# Fitting a minibinder to dATP pyrophosphohydrolase

How does a small protein cover a surface where charged, oily and backbone groups lie side by side? This site on a Bacillales dATP pyrophosphohydrolase offered arginines, a run of glycines, and patches of aliphatic and aromatic side chains. Burying nonpolar surface generally pays, but polar groups that lose their water need new partners.

The target sequence was: MSRIHHEVPIRCTGIAAVLLRRTDNDHKVLLLKRNSAVLRDTWCYIGGGIEEGEKAWEAALREIREETSITQVVLYNTNKFDQFYSAQADYIYVAPVFVGYVDDDQEVILNHEHSQYEWLTFNEAMDRVSLPGNDEVLAFIEKHFVRKAPSEWLRVSM

The starting binder, 94 residues long, was: GETKFETNGVKVVQKGNVLILEAKPEHEKELEDLLKELNSEDEVQLIAQFQIQVLIKLDGGPYQKLVPFEEDDKLRLKPVEISEEEYQEIIANN

This is the structural model for those sequences.
């Protein structure tokens, strides 16, 4: 039996979700301030793990509901991914990013995972996010989901 | 820089990429709850992304660190006992 060479595994065990709210002919993006021991007080968009038996888009809706109490969302796949290589654990993480459009009358009610939230312009949000690559995700979303009408074939049918 | 706070009786100190969790015995349950929270998907991925070393000390208990392991094709973290020398060396080298 020949020995295969080492392959770096790819793990797709989580999702990210970026919520957009229209205000005065512009869109604001939701960021949340972390209340965890890990990276406490940094700002991020919604994310979380995919549970057993769950499709990725179902996990996105669940995490939105759990972290913000928002349930009325028009959800789109984006074909954009959060990703990184972990030198510590020698793997590549890939998480699909979803966009959720929400009406301006929905209030955010945080769970214990976050201490604050803010609806920001894209420029403000790109400056605020701490993780390398999150600003590029936000730039992609602004281009394809704000500066242009989203592609309707990317809408998640629920 | 160094940040410090306390949550539910667990003392938390972050210095560079080292996260130190310390508790007295009366807060052992709160420490366990915090370790469970650190094993959620988002936390595990951030710990792995930024090469965070999580150190644990319950007063009167062993020195421990969290190490990665695979469970059902998912990355998880479990505490393993380390020597006091390794514990102090990790803190000192950050």

All structures and binding effects here were computed predictions that only experiments could confirm.

The binder laid its second helix across the site, with strands and loops touching the edges. Each variant was made from, and compared with, the best design up to that point, which we will call the working design.

## The second helix and its neighbors

We begin with E43D. The binder's E43 formed a salt bridge with target R34 and a hydrogen bond with target S36. The calculation favored the mutation, and it entered the working design. D43 kept both interactions and rested against target V38, while binder E41 gained contact with target G14. A shorter acid may have made the same bonds with less flexibility to give up.

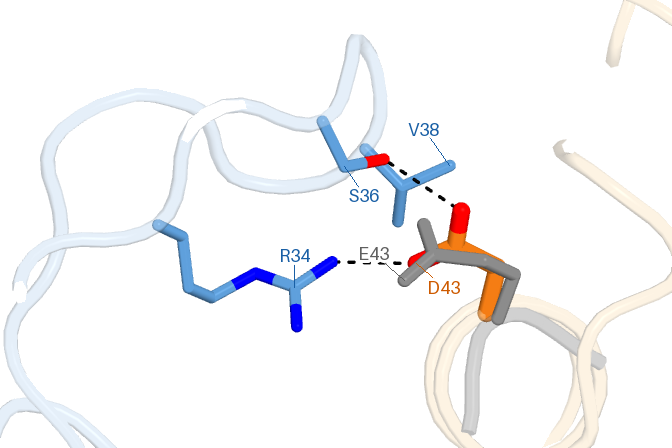
E43D is shown with the old side chain in gray, the new one in orange, and target R34, S36 and V38 in blue. These views use one predicted model apiece and draw its polar contacts as dashes; only those that persist from model to model count as bonds in the text.

The next variant combined D43S, at that same acid, with L19F, at a leucine touching target A37. It was disfavored. F19 reached target V38, but S43 only grazed R34 and S36. Losing the salt bridge and hydrogen bond was the likely cost, although the two mutations were not separated.

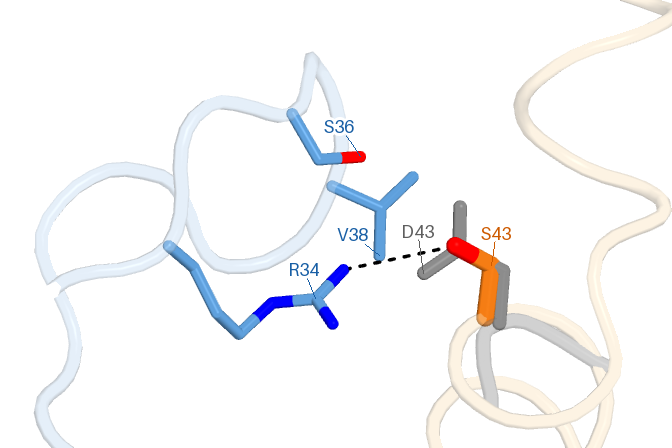
D43S appears beside target R34, S36 and V38.

Then came F5E, L19T, Q45Y and L46E together. Binder F5 had touched target A37 and R40, and L19 had touched A37. Q45 had met target F84, Y91 and Y93, while L46 sat among R34, V38, L39 and L131. The calculation strongly disfavored this variant and could not place it reliably on the target. Putting charges into two nonpolar contacts was a plausible cause.

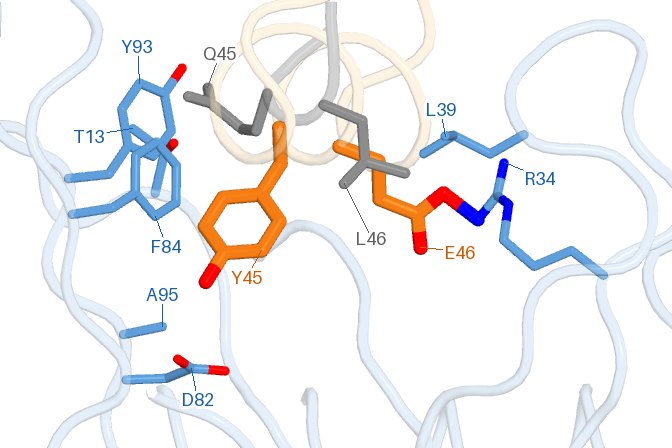
Q45Y and L46E are shown with nearby target residues, including R34, L39, F84 and Y93.

Another set comprised L46F, Q49I, F50Q and E70K. Besides altering that nestled leucine, it replaced the binder's partners for target F84 (Q49), for L39, L131 and P132 (F50), and for R11 (E70). It was heavily disfavored, with no dependable binding arrangement predicted. Crowding at 46, polarity at 50, or a lysine facing an arginine could each have contributed.

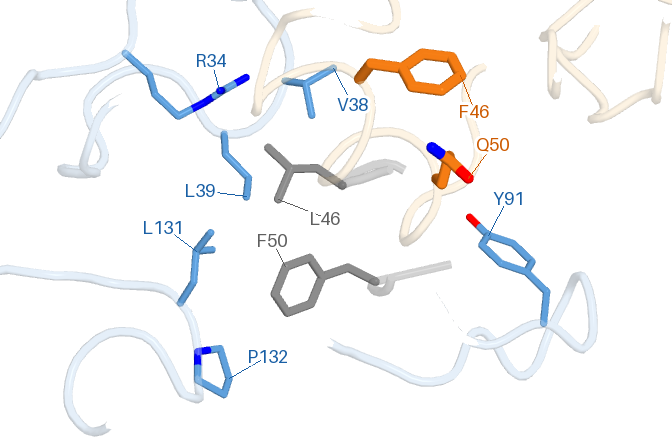
F50Q and L46F, overlaid on the earlier design's pose, appear near target V38, L39, L131 and P132.

P25K and D33E changed binder positions without lasting target contact. With them came D43E, facing target R34, and Q51N, beside target Q88. The calculation disfavored the combination. N51 added a hydrogen bond to the Q88 backbone, and E43 kept all the aspartate's partners, but binder E41 and D42 lost packing against target glycines. The longer acid may have shifted its neighbors, consistent with the earlier preference for aspartate.

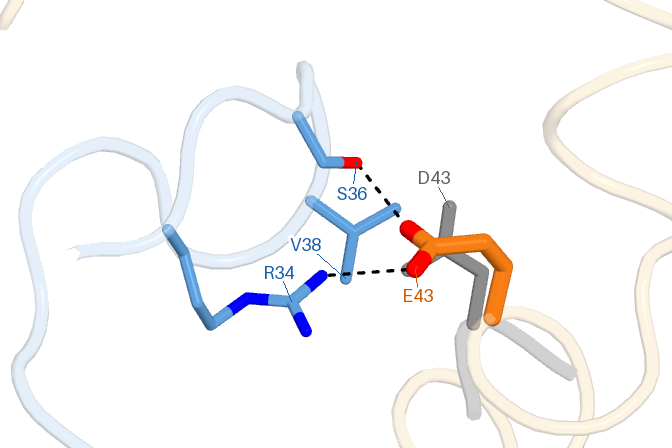
D43E is drawn with target R34, S36 and V38.

Farther along the helix, A48Q was paired with F50L. Binder A48 had touched target Y91 and bonded through its backbone to S86, while F50 lay against L39, L131 and P132. This pair was favored, and both mutations were carried forward. Q48 contacted target F84 and Y91 and hydrogen-bonded to S86 and Q88; L50 retained L39 and L131. Glutamine's reach probably suited this mixed aromatic and polar patch, though either mutation could have supplied the gain.

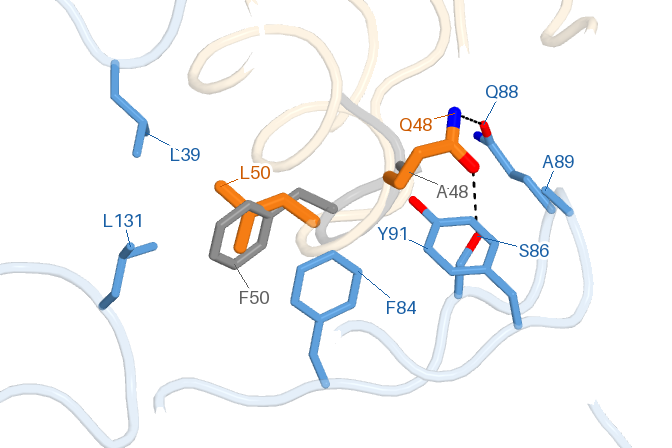
A48Q and F50L appear among target L39, F84, S86, Q88, Y91 and L131.

## The glycine stretch and the rim

D73G removed a binder loop side chain that only brushed target R11 and T13. The calculation was essentially indifferent, so the working design stayed as it was. Glycine was just as marginal, suggesting that the acid had contributed little.

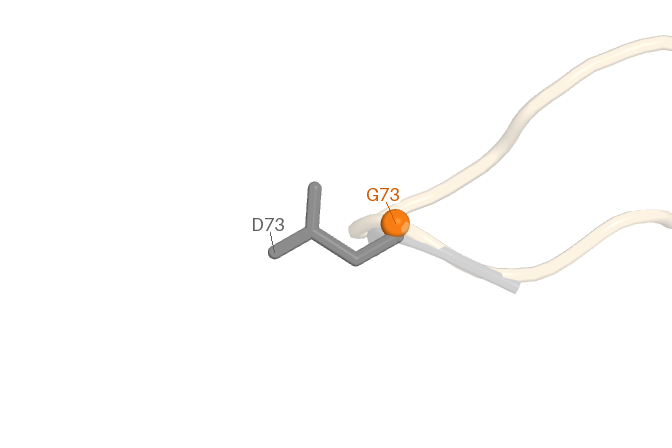
D73G is shown with no target residue near enough to draw.

D73G next appeared alongside D42G. Binder D42 touched target G47 and hydrogen-bonded to the G48 backbone, but also lay near the negative charge of target E67. The pair was neither favored nor disfavored, and was not kept. G42 had no persistent contact, so relief from repulsion may have offset the lost bond.

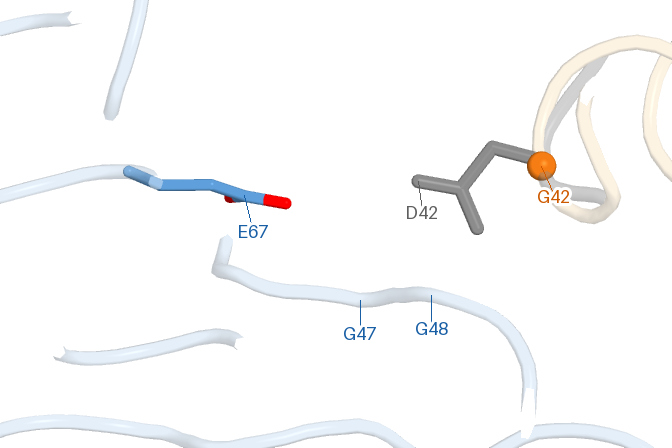
D42G is seen beside target G47, G48 and E67.

What about F5V with E41L? Binder F5 lay against target A37 and R40, while E41 hydrogen-bonded to target T13 and Y93 and ran along G48 and G49. This variant was disfavored by the calculation. V5 scarcely reached R40, L41 scarcely reached G49, and binder D42 lost its hold on the glycines. Leucine could not replace the hydrogen bonds, and the missing aromatic ring may also have mattered.

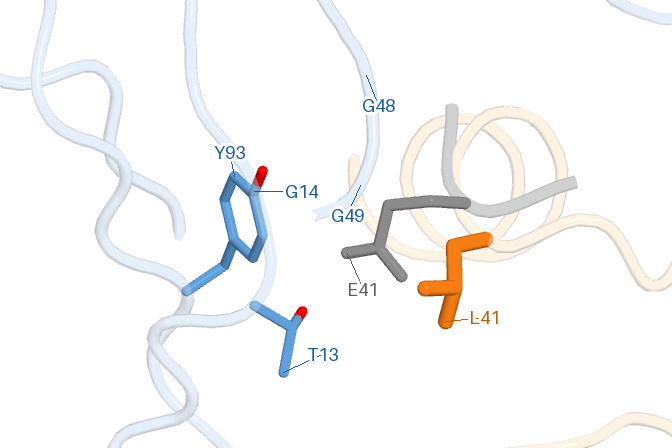
E41L is shown with target T13, G14, G48, G49 and Y93.

D73Q returned to the binder loop at the fringe of target R11 and T13. It made no appreciable difference and was left out. Glutamine remained at the fringe too, again implying little role for this side chain.

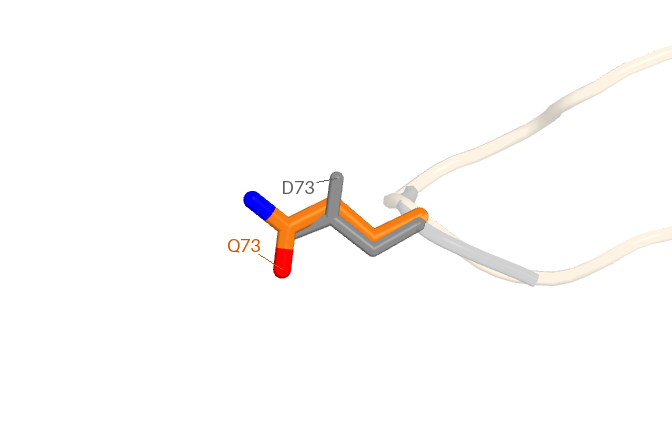
D73Q appears without any target residue within drawing distance.

V12I and L19M altered binder strand residues that skimmed target A37 and, for L19, V38. The calculation had no clear preference, and neither was retained. M19 settled against V38 while I12 stayed peripheral; the added contact apparently counted for little.

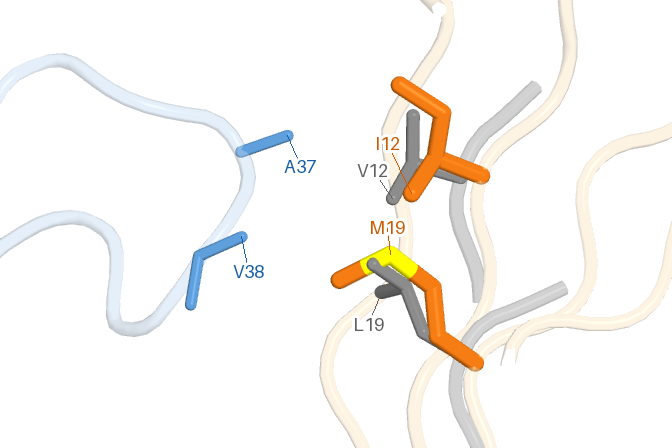
L19M and V12I are drawn near target A37 and V38.

## The flanking contacts

The following variant joined T7I, L38I, D73G and L75I. On one flank, binder T7 had no stable contact and L38 lightly touched target S36, A37 and V38. On the other, D73 skirted target R11, while L75 leaned on R11 and Y91. The calculation favored the set, which became the working design.

I7 now lay against target A37 and R40, and I38 against V38. I75 kept the leucine's partners, and the G73 backbone hydrogen-bonded to R11. Broader nonpolar packing was a reasonable explanation, especially as D73G alone had been neutral, but no single mutation could be credited.

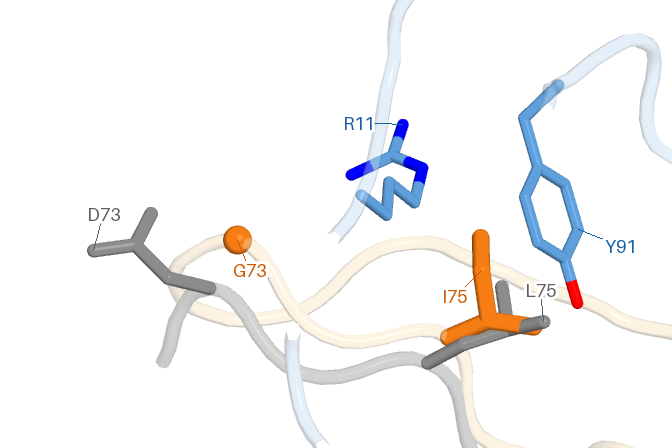
L75I and D73G appear with target R11 and Y91.

E70H replaced the binder acid that formed a salt bridge with target R11. The result was about even, and E70 stayed. H70 hydrogen-bonded to R11 and the backbone of target A89, and touched Y91. Those contacts may have compensated for losing the salt bridge and hydrogen bonds elsewhere.

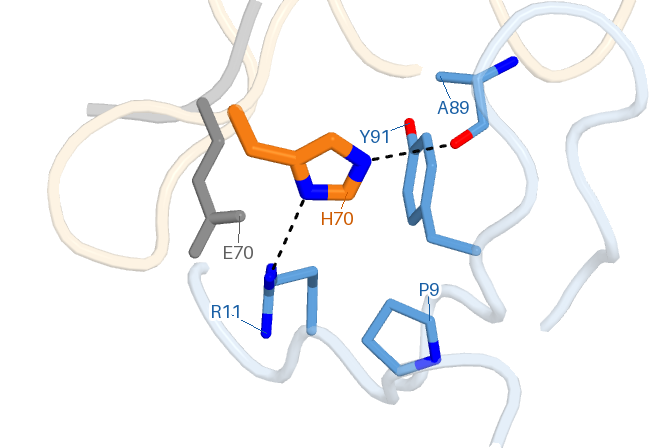
E70H is shown among target P9, R11, A89 and Y91.

## Both ends of the second helix

D42G was then tried alone, removing the binder acid that contacted target G47 and G48 near E67. The calculation leaned neither way, and D42 remained. Glycine again gave up those contacts, supporting the idea that the aspartate's bonding and repulsion roughly canceled.

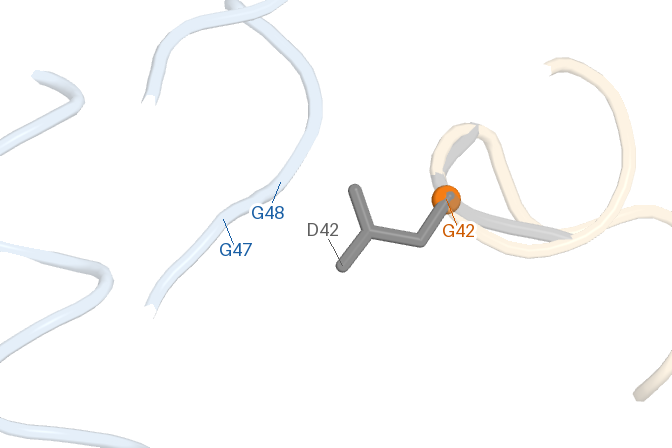
D42G is drawn beside target G47 and G48.

E41D arrived with Q51I, Q53V and P68I. Binder E41 had bonded to target T13 and Y93, Q51 and Q53 had hovered near target Q88, and P68 had touched A89. The group was disfavored. I51 and I68 packed against Q88 and V53 stayed marginal, but D41 kept only its contact with target G49. The shorter reach may have cost more than the new packing returned.

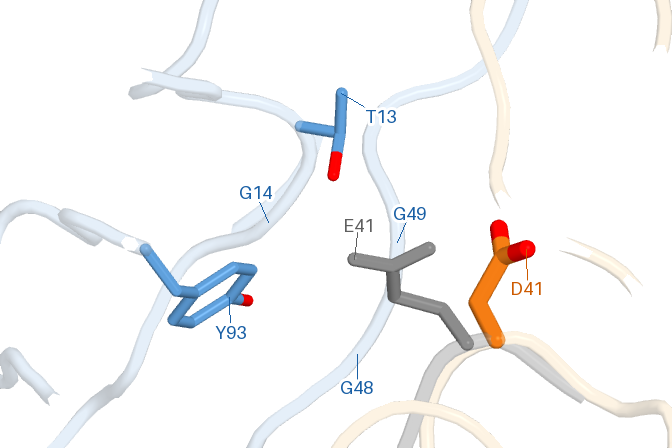
E41D appears with target T13, G14, G48, G49 and Y93.

E41D was also combined with D42V, Q49I and K74R. The binder's two acids had lined the target glycines, Q49 had rested on target F84, and K74 had grazed T13 and I50. The calculation disfavored this variant too. Here D41 kept its hydrogen bonds, V42 touched G47 and G48, I49 retained F84, and R74 bonded to the T13 and I50 backbones. However, D41 no longer met G48, V42 could not bond to it, and binder G73 and I75 lost contact with target R11. These mixed changes pointed to no clear cause.

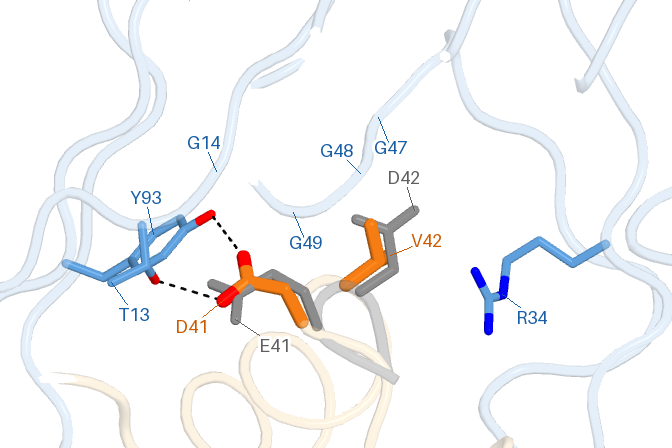
E41D and D42V are shown near target T13, G47, G48, G49 and Y93.

L34V and Q49S shortened a binder residue just within reach of target A37 and another resting on target F84. The calculation treated this as roughly a tie, leaving the working design unchanged. V34 remained marginal and S49 still touched F84, so the extra length seemed dispensable.

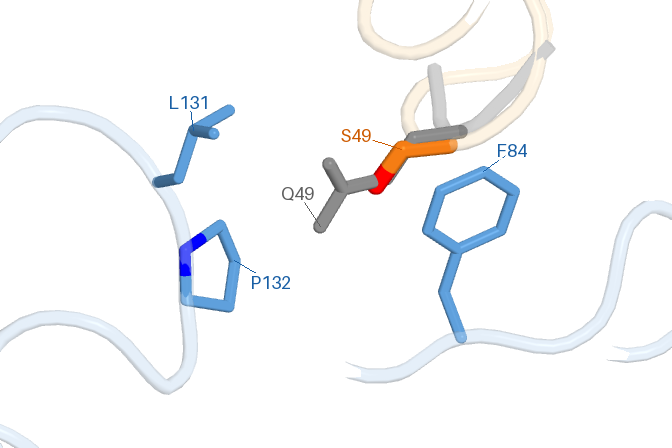
Q49S is seen with target F84, L131 and P132.

Consider E41D, D43E, L50F and Q53P together. Binder E41 had engaged target T13, Y93 and the glycines, D43 had paired with R34, L50 had touched L39 and L131, and Q53 had brushed Q88. The combination was disfavored by the calculation. E43 kept its partners, F50 added target P132 and P53 stayed peripheral. But D41 lost its hydrogen bonds, and binder L46 lost target V38 and L131, suggesting a less well seated helix.

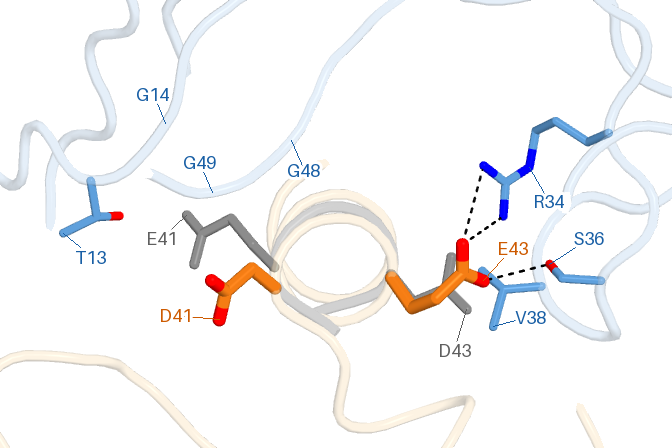
E41D and D43E appear among target T13, R34, S36, V38, G49 and Y93.

## The whole interface

The best design overall carried T7I, L38I, E43D, A48Q, F50L, D73G and L75I. The calculation strongly favored it over the start and predicted its interface with confidence.

Its sequence was: GETKFEINGVKVVQKGNVLILEAKPEHEKELEDLLKEINSEDDVQLIQQLQIQVLIKLDGGPYQKLVPFEEDGKIRLKPVEISEEEYQEIIANN

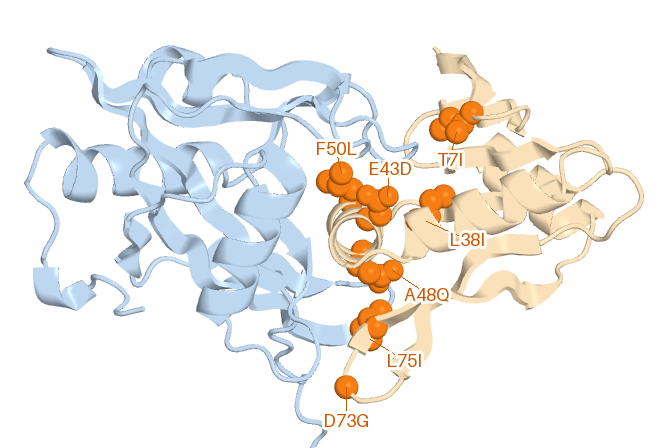
The final complex is shown with the target in pale blue, the binder in pale orange, and side chains that differ from the start as orange spheres.

So what did this target want from a binder? The predictions favored a helix with a long acid at 41, reaching target T13, Y93 and the glycines, and a short acid at 43, facing R34 and S36. The preferred design set leucines at 46 and 50 against target L39 and L131, and glutamines at 45 and 48 against F84 and Y91. On the flanks, it placed nonpolar side chains at 5, 7 and 38 over target A37, V38 and R40, and another at 75 beside R11 and Y91. Binder position 70 could meet R11 with either glutamate or histidine, while 42, 49 and 73 tolerated smaller residues.

The predictions argued against shortening or removing the acid at 41, lengthening or removing the one at 43, and putting charged or polar groups into the nonpolar contacts at 5, 46 and 50. Most of those cautions came from combined mutations, so they applied more firmly to the combinations than to any one residue.